A phenylalanine on a short helix, just ahead of a beta strand, marks this site on the Mss4-like protein from Cryptococcus. Our 76-residue minibinder starts out with a strand paired against the target's and helices around that ring. Nothing here is measured; every structure and effect is predicted.

Target sequence: MSQPSQQALLAALAAQSSRPRPATVPYAALGPSQLKSEATSGNSRKLHCPRDGCGSVLLQPGVGVWADLQASVLPDDPSSPFPAPAAPHAVWHVASGPFAFDNIGFSRPDASTTLPPHTPSGSAQGADKGKVKWLICADCDLGPLGWTYEGERDAWLAVERVSYGESK

Starting binder: QRRRRRRKRRKFFDPNPGPGSVELTVTVGELMELAGSEDDEAVFRVFLAVEREVAAAKPAAPNLKERIFARLRALQ

Here is the predicted structure of the unmutated complex.
Amino acid sequence: MSQPSQQALLAALAAQSSRPRPATVPYAALGPSQLKSEATSGNSRKLHCPRDGCGSVLLQPGVGVWADLQASVLPDDPSSPFPAPAAPHAVWHVASGPFAFDNIGFSRPDASTTLPPHTPSGSAQGADKGKVKWLICADCDLGPLGWTYEGERDAWLAVERVSYGESK
Amino acid sequence: QRRRRRRKRRKFFDPNPGPGSVELTVTVGELMELAGSEDDEAVFRVFLAVEREVAAAKPAAPNLKERIFARLRALQ
């Protein structure tokens, strides 16, 4: 068995793994009618990890519901790959529990959170909620994409931190 | 559809990673097997139990997933 044929095989596998992921579209390229159902405010498109070369499916169409928060829960962290979130902050609210996501990562509850964040449903400040848990892409670890609370089913994804697939 | 649902992945990680940090990836199918049920409530309870085990896990524990699953099965 020759070294060149093994190298050729490895090169072919590398080329295959670098093939473009299915086309997705960033938030900034879409208008409101392309993002959400007018009737339900549900996400009209699949949600994907926005990292180049990943594109992992996060959520199927219709599972999330658009909400505008007074302020973001997501930290303003200079080491983050994302810009600081705006206020008001648009999110996909996912109320249907742990099966709602396709692929997702959850942090353990973050003890470093100094103030409980607001929930998108307009409840009181997070005083009665458990600690925040951060969401990431399960495949490539990109995040924080959103958050949930310790012991709660609800989760929220920042609309600007995901990319969008084909509409249904 | 049931096959796609079971392949969905859930990853548990430390928000402040360091040398002692642990992480674990499971599938929804594995959570259903631990729960002995496809019922959302039963699977959610197991999901929270796995989260607690990962949070309590010691760094450099070999076969972490197998050890956690064995412990949770023994509690049923």

## Round 1: positions 13 and 56

The binder's Phe13 lies against target residues including Phe106, Trp134 and Ile136, while its Ala56 has no steady contact. Does changing phenylalanine 13 to methionine and alanine 56 to lysine strengthen or weaken the complex?

It strengthens it in the prediction, and both replacements stay. Met13 keeps the backbone hydrogen bond to the target's Phe106 and touches Ile136 and Asp141, while Lys56 makes no lasting contact. Other contacts disappear, so the gain has no clear explanation.

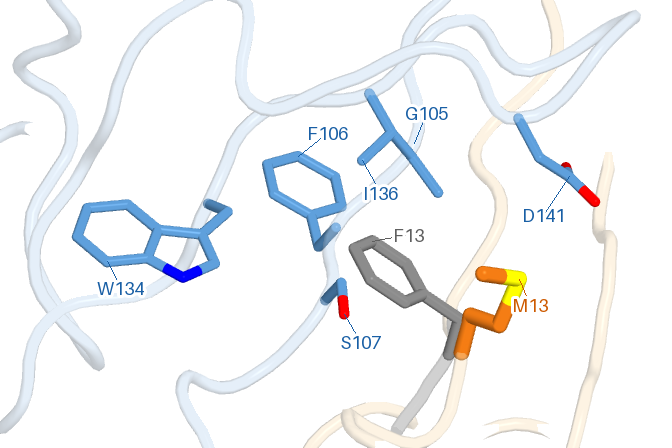
Phenylalanine 13 to methionine near target Phe106, Trp134 and Ile136, with the old side chain gray, the new orange and the target blue. Dashes in these pictures mark polar contacts in a single prediction; a bond that most other predictions lack is treated as absent in the text.

## Round 2: positions 38 and 48

The binder's loop residue Glu38 has no steady partner, and its helical Leu48 rests on the target's Gly151. Does changing glutamate 38 to leucine and leucine 48 to methionine cost us anything?

Yes, much predicted binding is lost. No reliable pose emerges, so we cannot say which replacement is responsible.

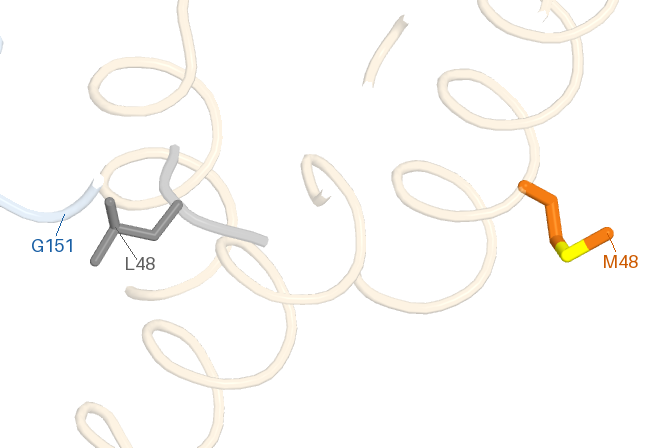
Leucine 48 to methionine near target Gly151, overlaid on the earlier pose.

## Round 3: positions 44 and 51

On the same binder helix, Phe44 contacts the target's Pro98 and Arg153, and Glu51 grazes Lys133. Does changing phenylalanine 44 to glycine and glutamate 51 to aspartate improve recognition?

No, predicted recognition worsens sharply, leaving the pose uncertain. Glycine removes a packing surface and tends to destabilize helices, making it the likelier culprit.

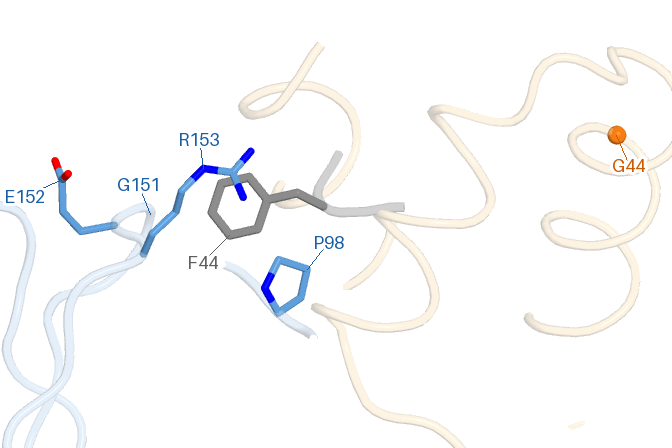
Phenylalanine 44 to glycine near target Pro98 and Arg153, overlaid on the earlier pose.

## Round 4: positions 9 and 15

Arg9, on the binder's strand, forms a salt bridge with the target's Asp139, and Pro15 sits against Arg108, Pro109 and Asp110. How does changing arginine 9 to lysine and proline 15 to aspartate affect binding?

It boosts predicted binding, and both carry forward. Lys9 keeps the bridge and adds packing against the target's Asn103, while Asp15 only brushes Ser107. Neither can take sole credit.

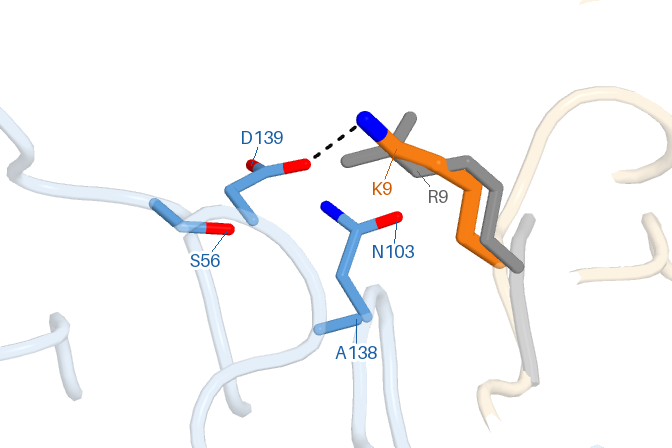
Arginine 9 to lysine near target Asn103 and Asp139.

## Round 5: positions 10 and 28

The binder's Arg10 hydrogen-bonds to the target backbone at Pro98, Phe101 and Asp102, and its Val28 touches Phe99. What follows from changing arginine 10 to phenylalanine and valine 28 to leucine?

Computed binding becomes stronger, and this becomes the best design so far. Phe10 nestles against the target's Pro98, Phe99 and Ile104, and Leu28 meets Phe99. This greasy patch probably prefers hydrocarbon to a charged group.

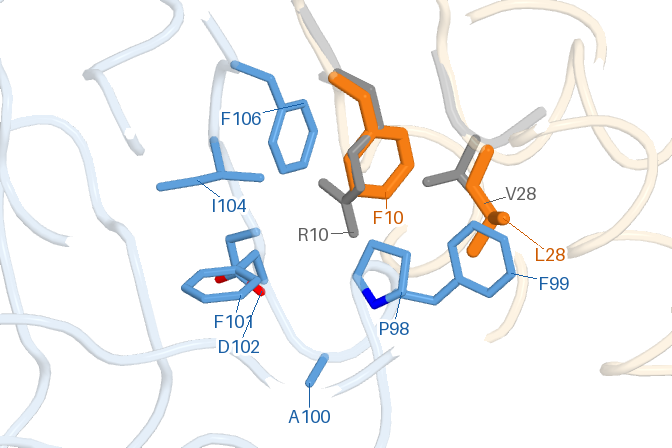
Arginine 10 to phenylalanine and valine 28 to leucine near target Pro98, Phe99 and Ile104.

## Round 6: positions 9 and 31

The binder's Lys9 pairs with the target's Asp139, and its Leu31 leans on Phe99. Is changing lysine 9 to tyrosine and leucine 31 to glutamine favorable or unfavorable?

Unfavorable, by prediction, so both are dropped. Tyr9 trades the salt bridge for a hydrogen bond, and polar Gln31 hardly reaches Phe99. Either loss could matter.

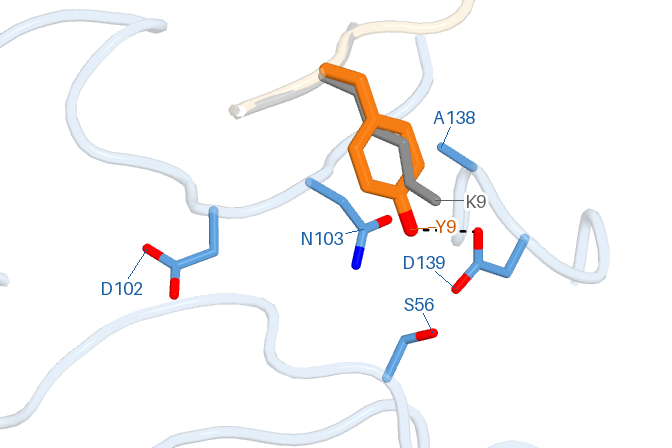
Lysine 9 to tyrosine near target Asn103, Ala138 and Asp139.

## Round 7: positions 9 and 47

Lys9 still bridges to the target's Asp139, while the binder's helical Phe47 spans Pro98, Phe99 and Phe106. Does changing lysine 9 to arginine and phenylalanine 47 to isoleucine strengthen or weaken the complex?

It weakens the modelled complex greatly. Arg9 preserves lysine's contacts, but Ile47 reaches only Pro98, which points to the missing ring.

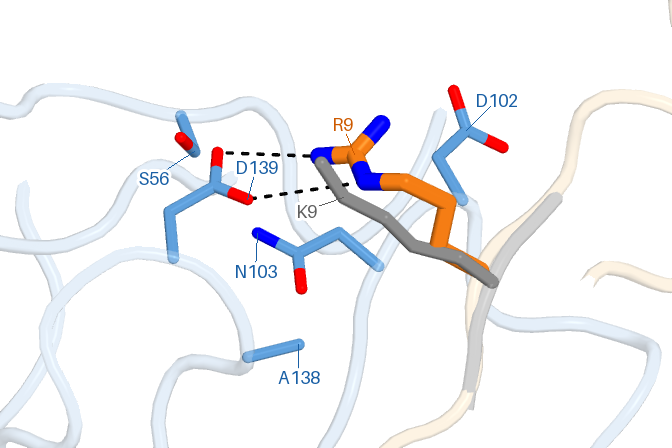
Lysine 9 to arginine near target Asn103 and Asp139.

## Round 8: positions 8 and 9

The binder's Lys8 hydrogen-bonds to the target's Phe99 backbone and pairs with Asp102, as Lys9 does with Asp139. Does changing lysine 8 to glutamate and lysine 9 to valine cost us anything?

Yes, predicted binding falls. Both positions are left with only backbone hydrogen bonds. Although the binder's Arg7 picks up Asp139, this acidic edge seems to prefer the lysines.

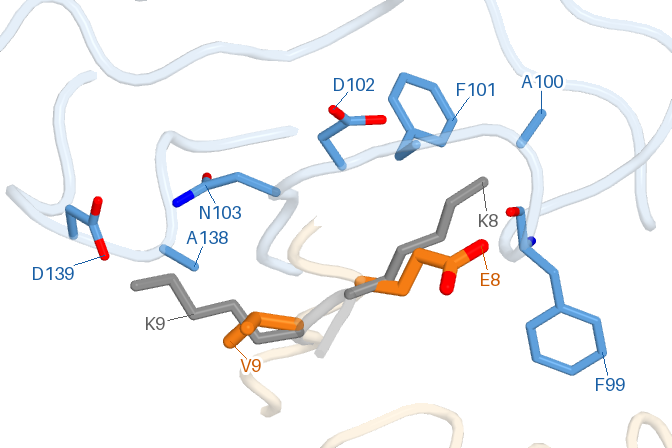
Lysine 8 to glutamate and lysine 9 to valine near target Asp102 and Asp139.

## Round 9: positions 8 and 51

In the best design so far, Lys8 pairs with the target's Asp102 and Glu51 with Lys133. Does changing lysine 8 to methionine and glutamate 51 to aspartate improve recognition?

No, computed recognition worsens. Met8 touches Asp102 but loses the salt bridge and hydrogen bond, a plausible cause. Asp51 bridges to the target's Arg108 and Lys133, though it sits near the like-charged Glu150.

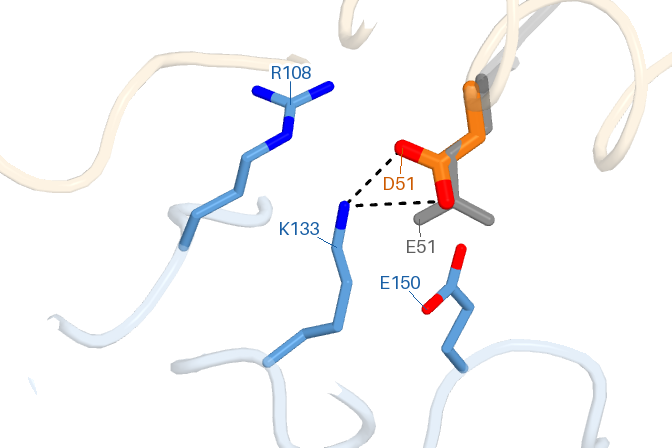
Glutamate 51 to aspartate near target Arg108, Lys133 and Glu150.

## Round 10: positions 10 and 47

The binder's Phe10 and Phe47 both cover the target's Pro98 and Phe99. How does changing phenylalanine 10 to histidine and phenylalanine 47 to leucine affect binding?

It erodes predicted binding severely. His10 keeps its neighbors and hydrogen-bonds to the Pro98 backbone, but brings polarity into a greasy patch. Leu47, like isoleucine, misses the target's Phe106. Both may contribute.

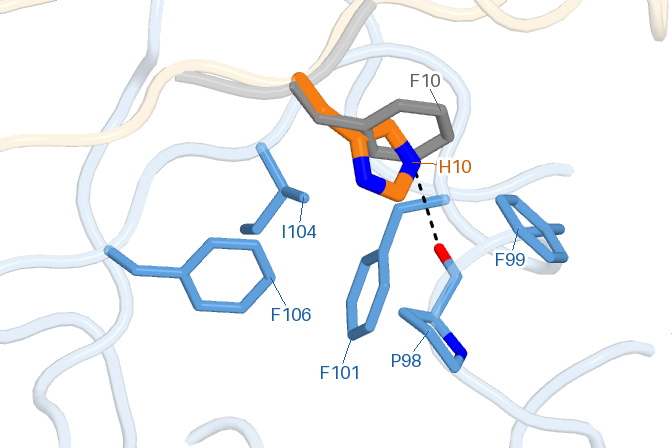
Phenylalanine 10 to histidine near target Pro98, Phe99 and Ile104.

## Round 11: positions 15 and 40

The binder's Asp15 now touches the target's Arg108 and the Asp110 backbone, and its Asp40 pairs with Arg153. What follows from changing aspartate 15 to proline and aspartate 40 to glutamate?

Very little; predicted binding is about level, and we keep the aspartates. Pro15 rests on Arg108 and Pro109, while Glu40 loses its bridge, which appears dispensable.

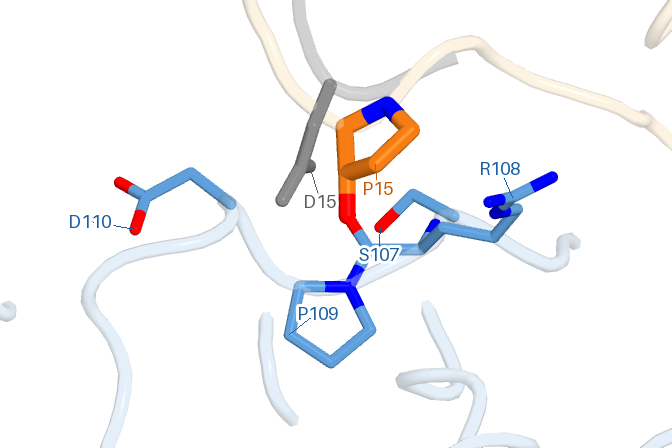
Aspartate 15 to proline near target Arg108, Pro109 and Asp110.

## Round 12: positions 9 and 43

Lys9 reaches the target's Asp139, and the binder's helical Val43 touches Phe99. Is changing lysine 9 to leucine and valine 43 to tyrosine favorable or unfavorable?

Strongly unfavorable in the model. Leu9 gives up the salt bridge. Tyr43 still meets Phe99, and its bulk may crowd the patch, though the contacts do not show this.

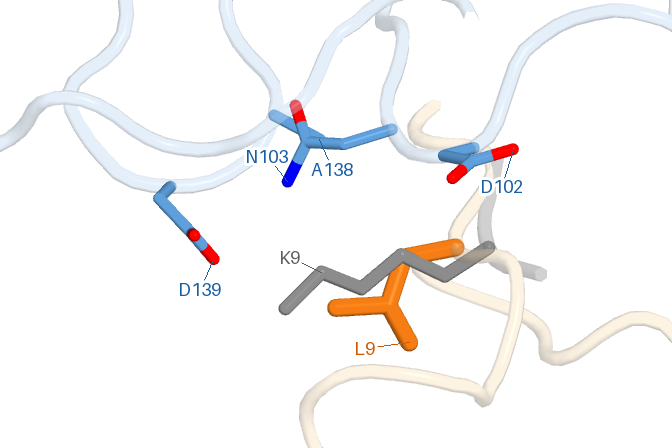
Lysine 9 to leucine near target Asn103 and Asp139.

## Round 13: positions 10 and 51

The binder's Phe10 contacts the target's Pro98, Phe99 and Ile104, and Glu51 pairs with Lys133. Does changing phenylalanine 10 to leucine and glutamate 51 to aspartate strengthen or weaken the complex?

Neither, as predicted, so we adopt neither. Leu10 touches Pro98, Phe99 and Phe106, suggesting that a nonpolar side chain suffices. Asp51 keeps the bridge and looks tolerated, shifting suspicion in rounds 3 and 9 toward Gly44 and Met8.

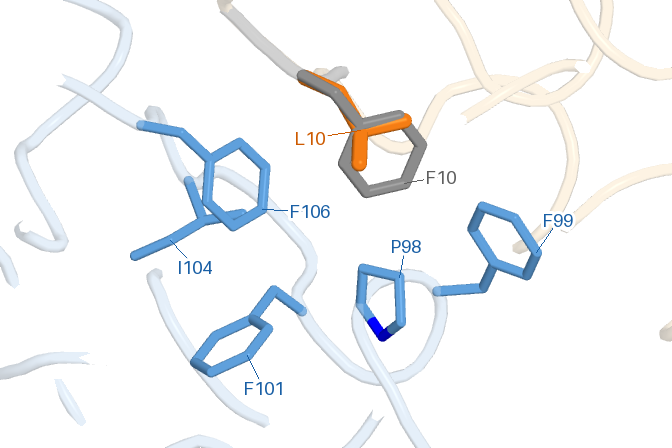
Phenylalanine 10 to leucine near target Pro98, Phe99 and Phe106.

## Round 14: positions 9 and 40

The binder's Lys9 and Asp40 pair with the target's Asp139 and Arg153, respectively. Does changing lysine 9 to arginine and aspartate 40 to glutamate cost us anything?

No, expected binding holds, without a gain worth keeping. Arg9 retains the bridge, and Glu40 shifts to Phe99. Arginine's apparent harmlessness further implicates Ile47 in round 7.

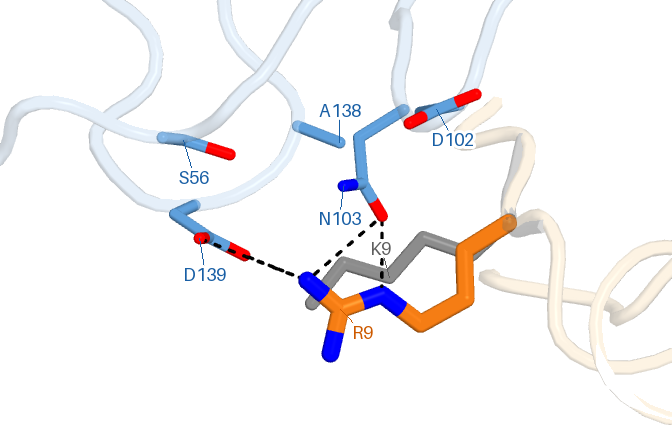
Lysine 9 to arginine near target Asp102, Asn103 and Asp139.

## Round 15: positions 44 and 51

The binder's Phe44 lies against the target's Pro98 and Arg153, and Glu51 against Lys133. Does changing phenylalanine 44 to histidine and glutamate 51 to aspartate improve recognition?

No, predicted recognition is essentially unaffected, and both are set aside. His44 keeps the same partners, and Asp51 again bridges to Arg108 and Lys133. Unlike glycine, histidine probably supplies enough packing surface.

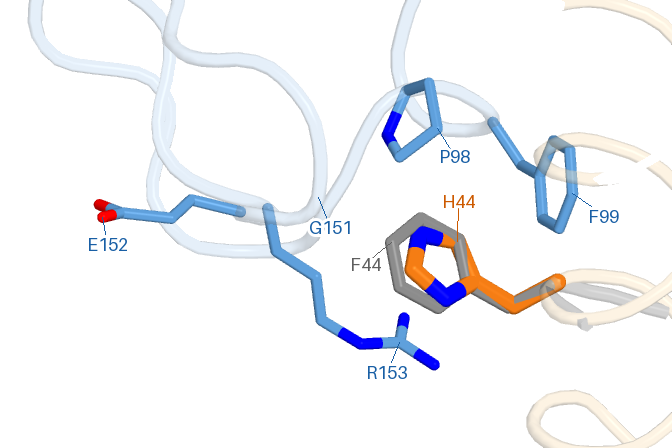
Phenylalanine 44 to histidine near target Pro98 and Arg153.

## What this target wants

The overall best comes from round 5, with a confidently modelled interface and far better predicted binding than the start. It carries Lys9, Phe10, Met13, Asp15, Leu28 and Lys56.

Final binder: QRRRRRRKKFKFMDDNPGPGSVELTVTLGELMELAGSEDDEAVFRVFLAVEREVAKAKPAAPNLKERIFARLRALQ

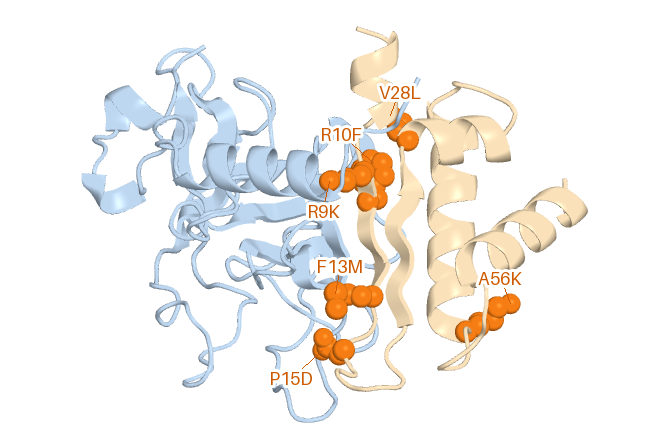
The final complex, with the target pale blue, the binder pale orange and changed side chains as orange spheres.

The predictions favor a binder strand, through positions 9 to 13, paired with the target backbone from Asp102 to Phe106. They favor positive side chains at binder positions 8, 9 and 11, facing the target's Asp102, Asp139 and Asp141, though position 11 was never varied.

Around the target's Pro98, Phe99 and Phe106, they favor a nonpolar cluster: phenylalanine or leucine at binder position 10, leucines at 28 and 31, valine at 43 and especially phenylalanine at 47. Position 44 accepts either ring tried, and 51 either acid.

Since replacements came in pairs, individual blame is inferred. Still, the predictions argue against removing the positive charge at 8 or 9, losing the ring at 44 or 47, making 10 or 31 polar, or putting a bulky residue at 43.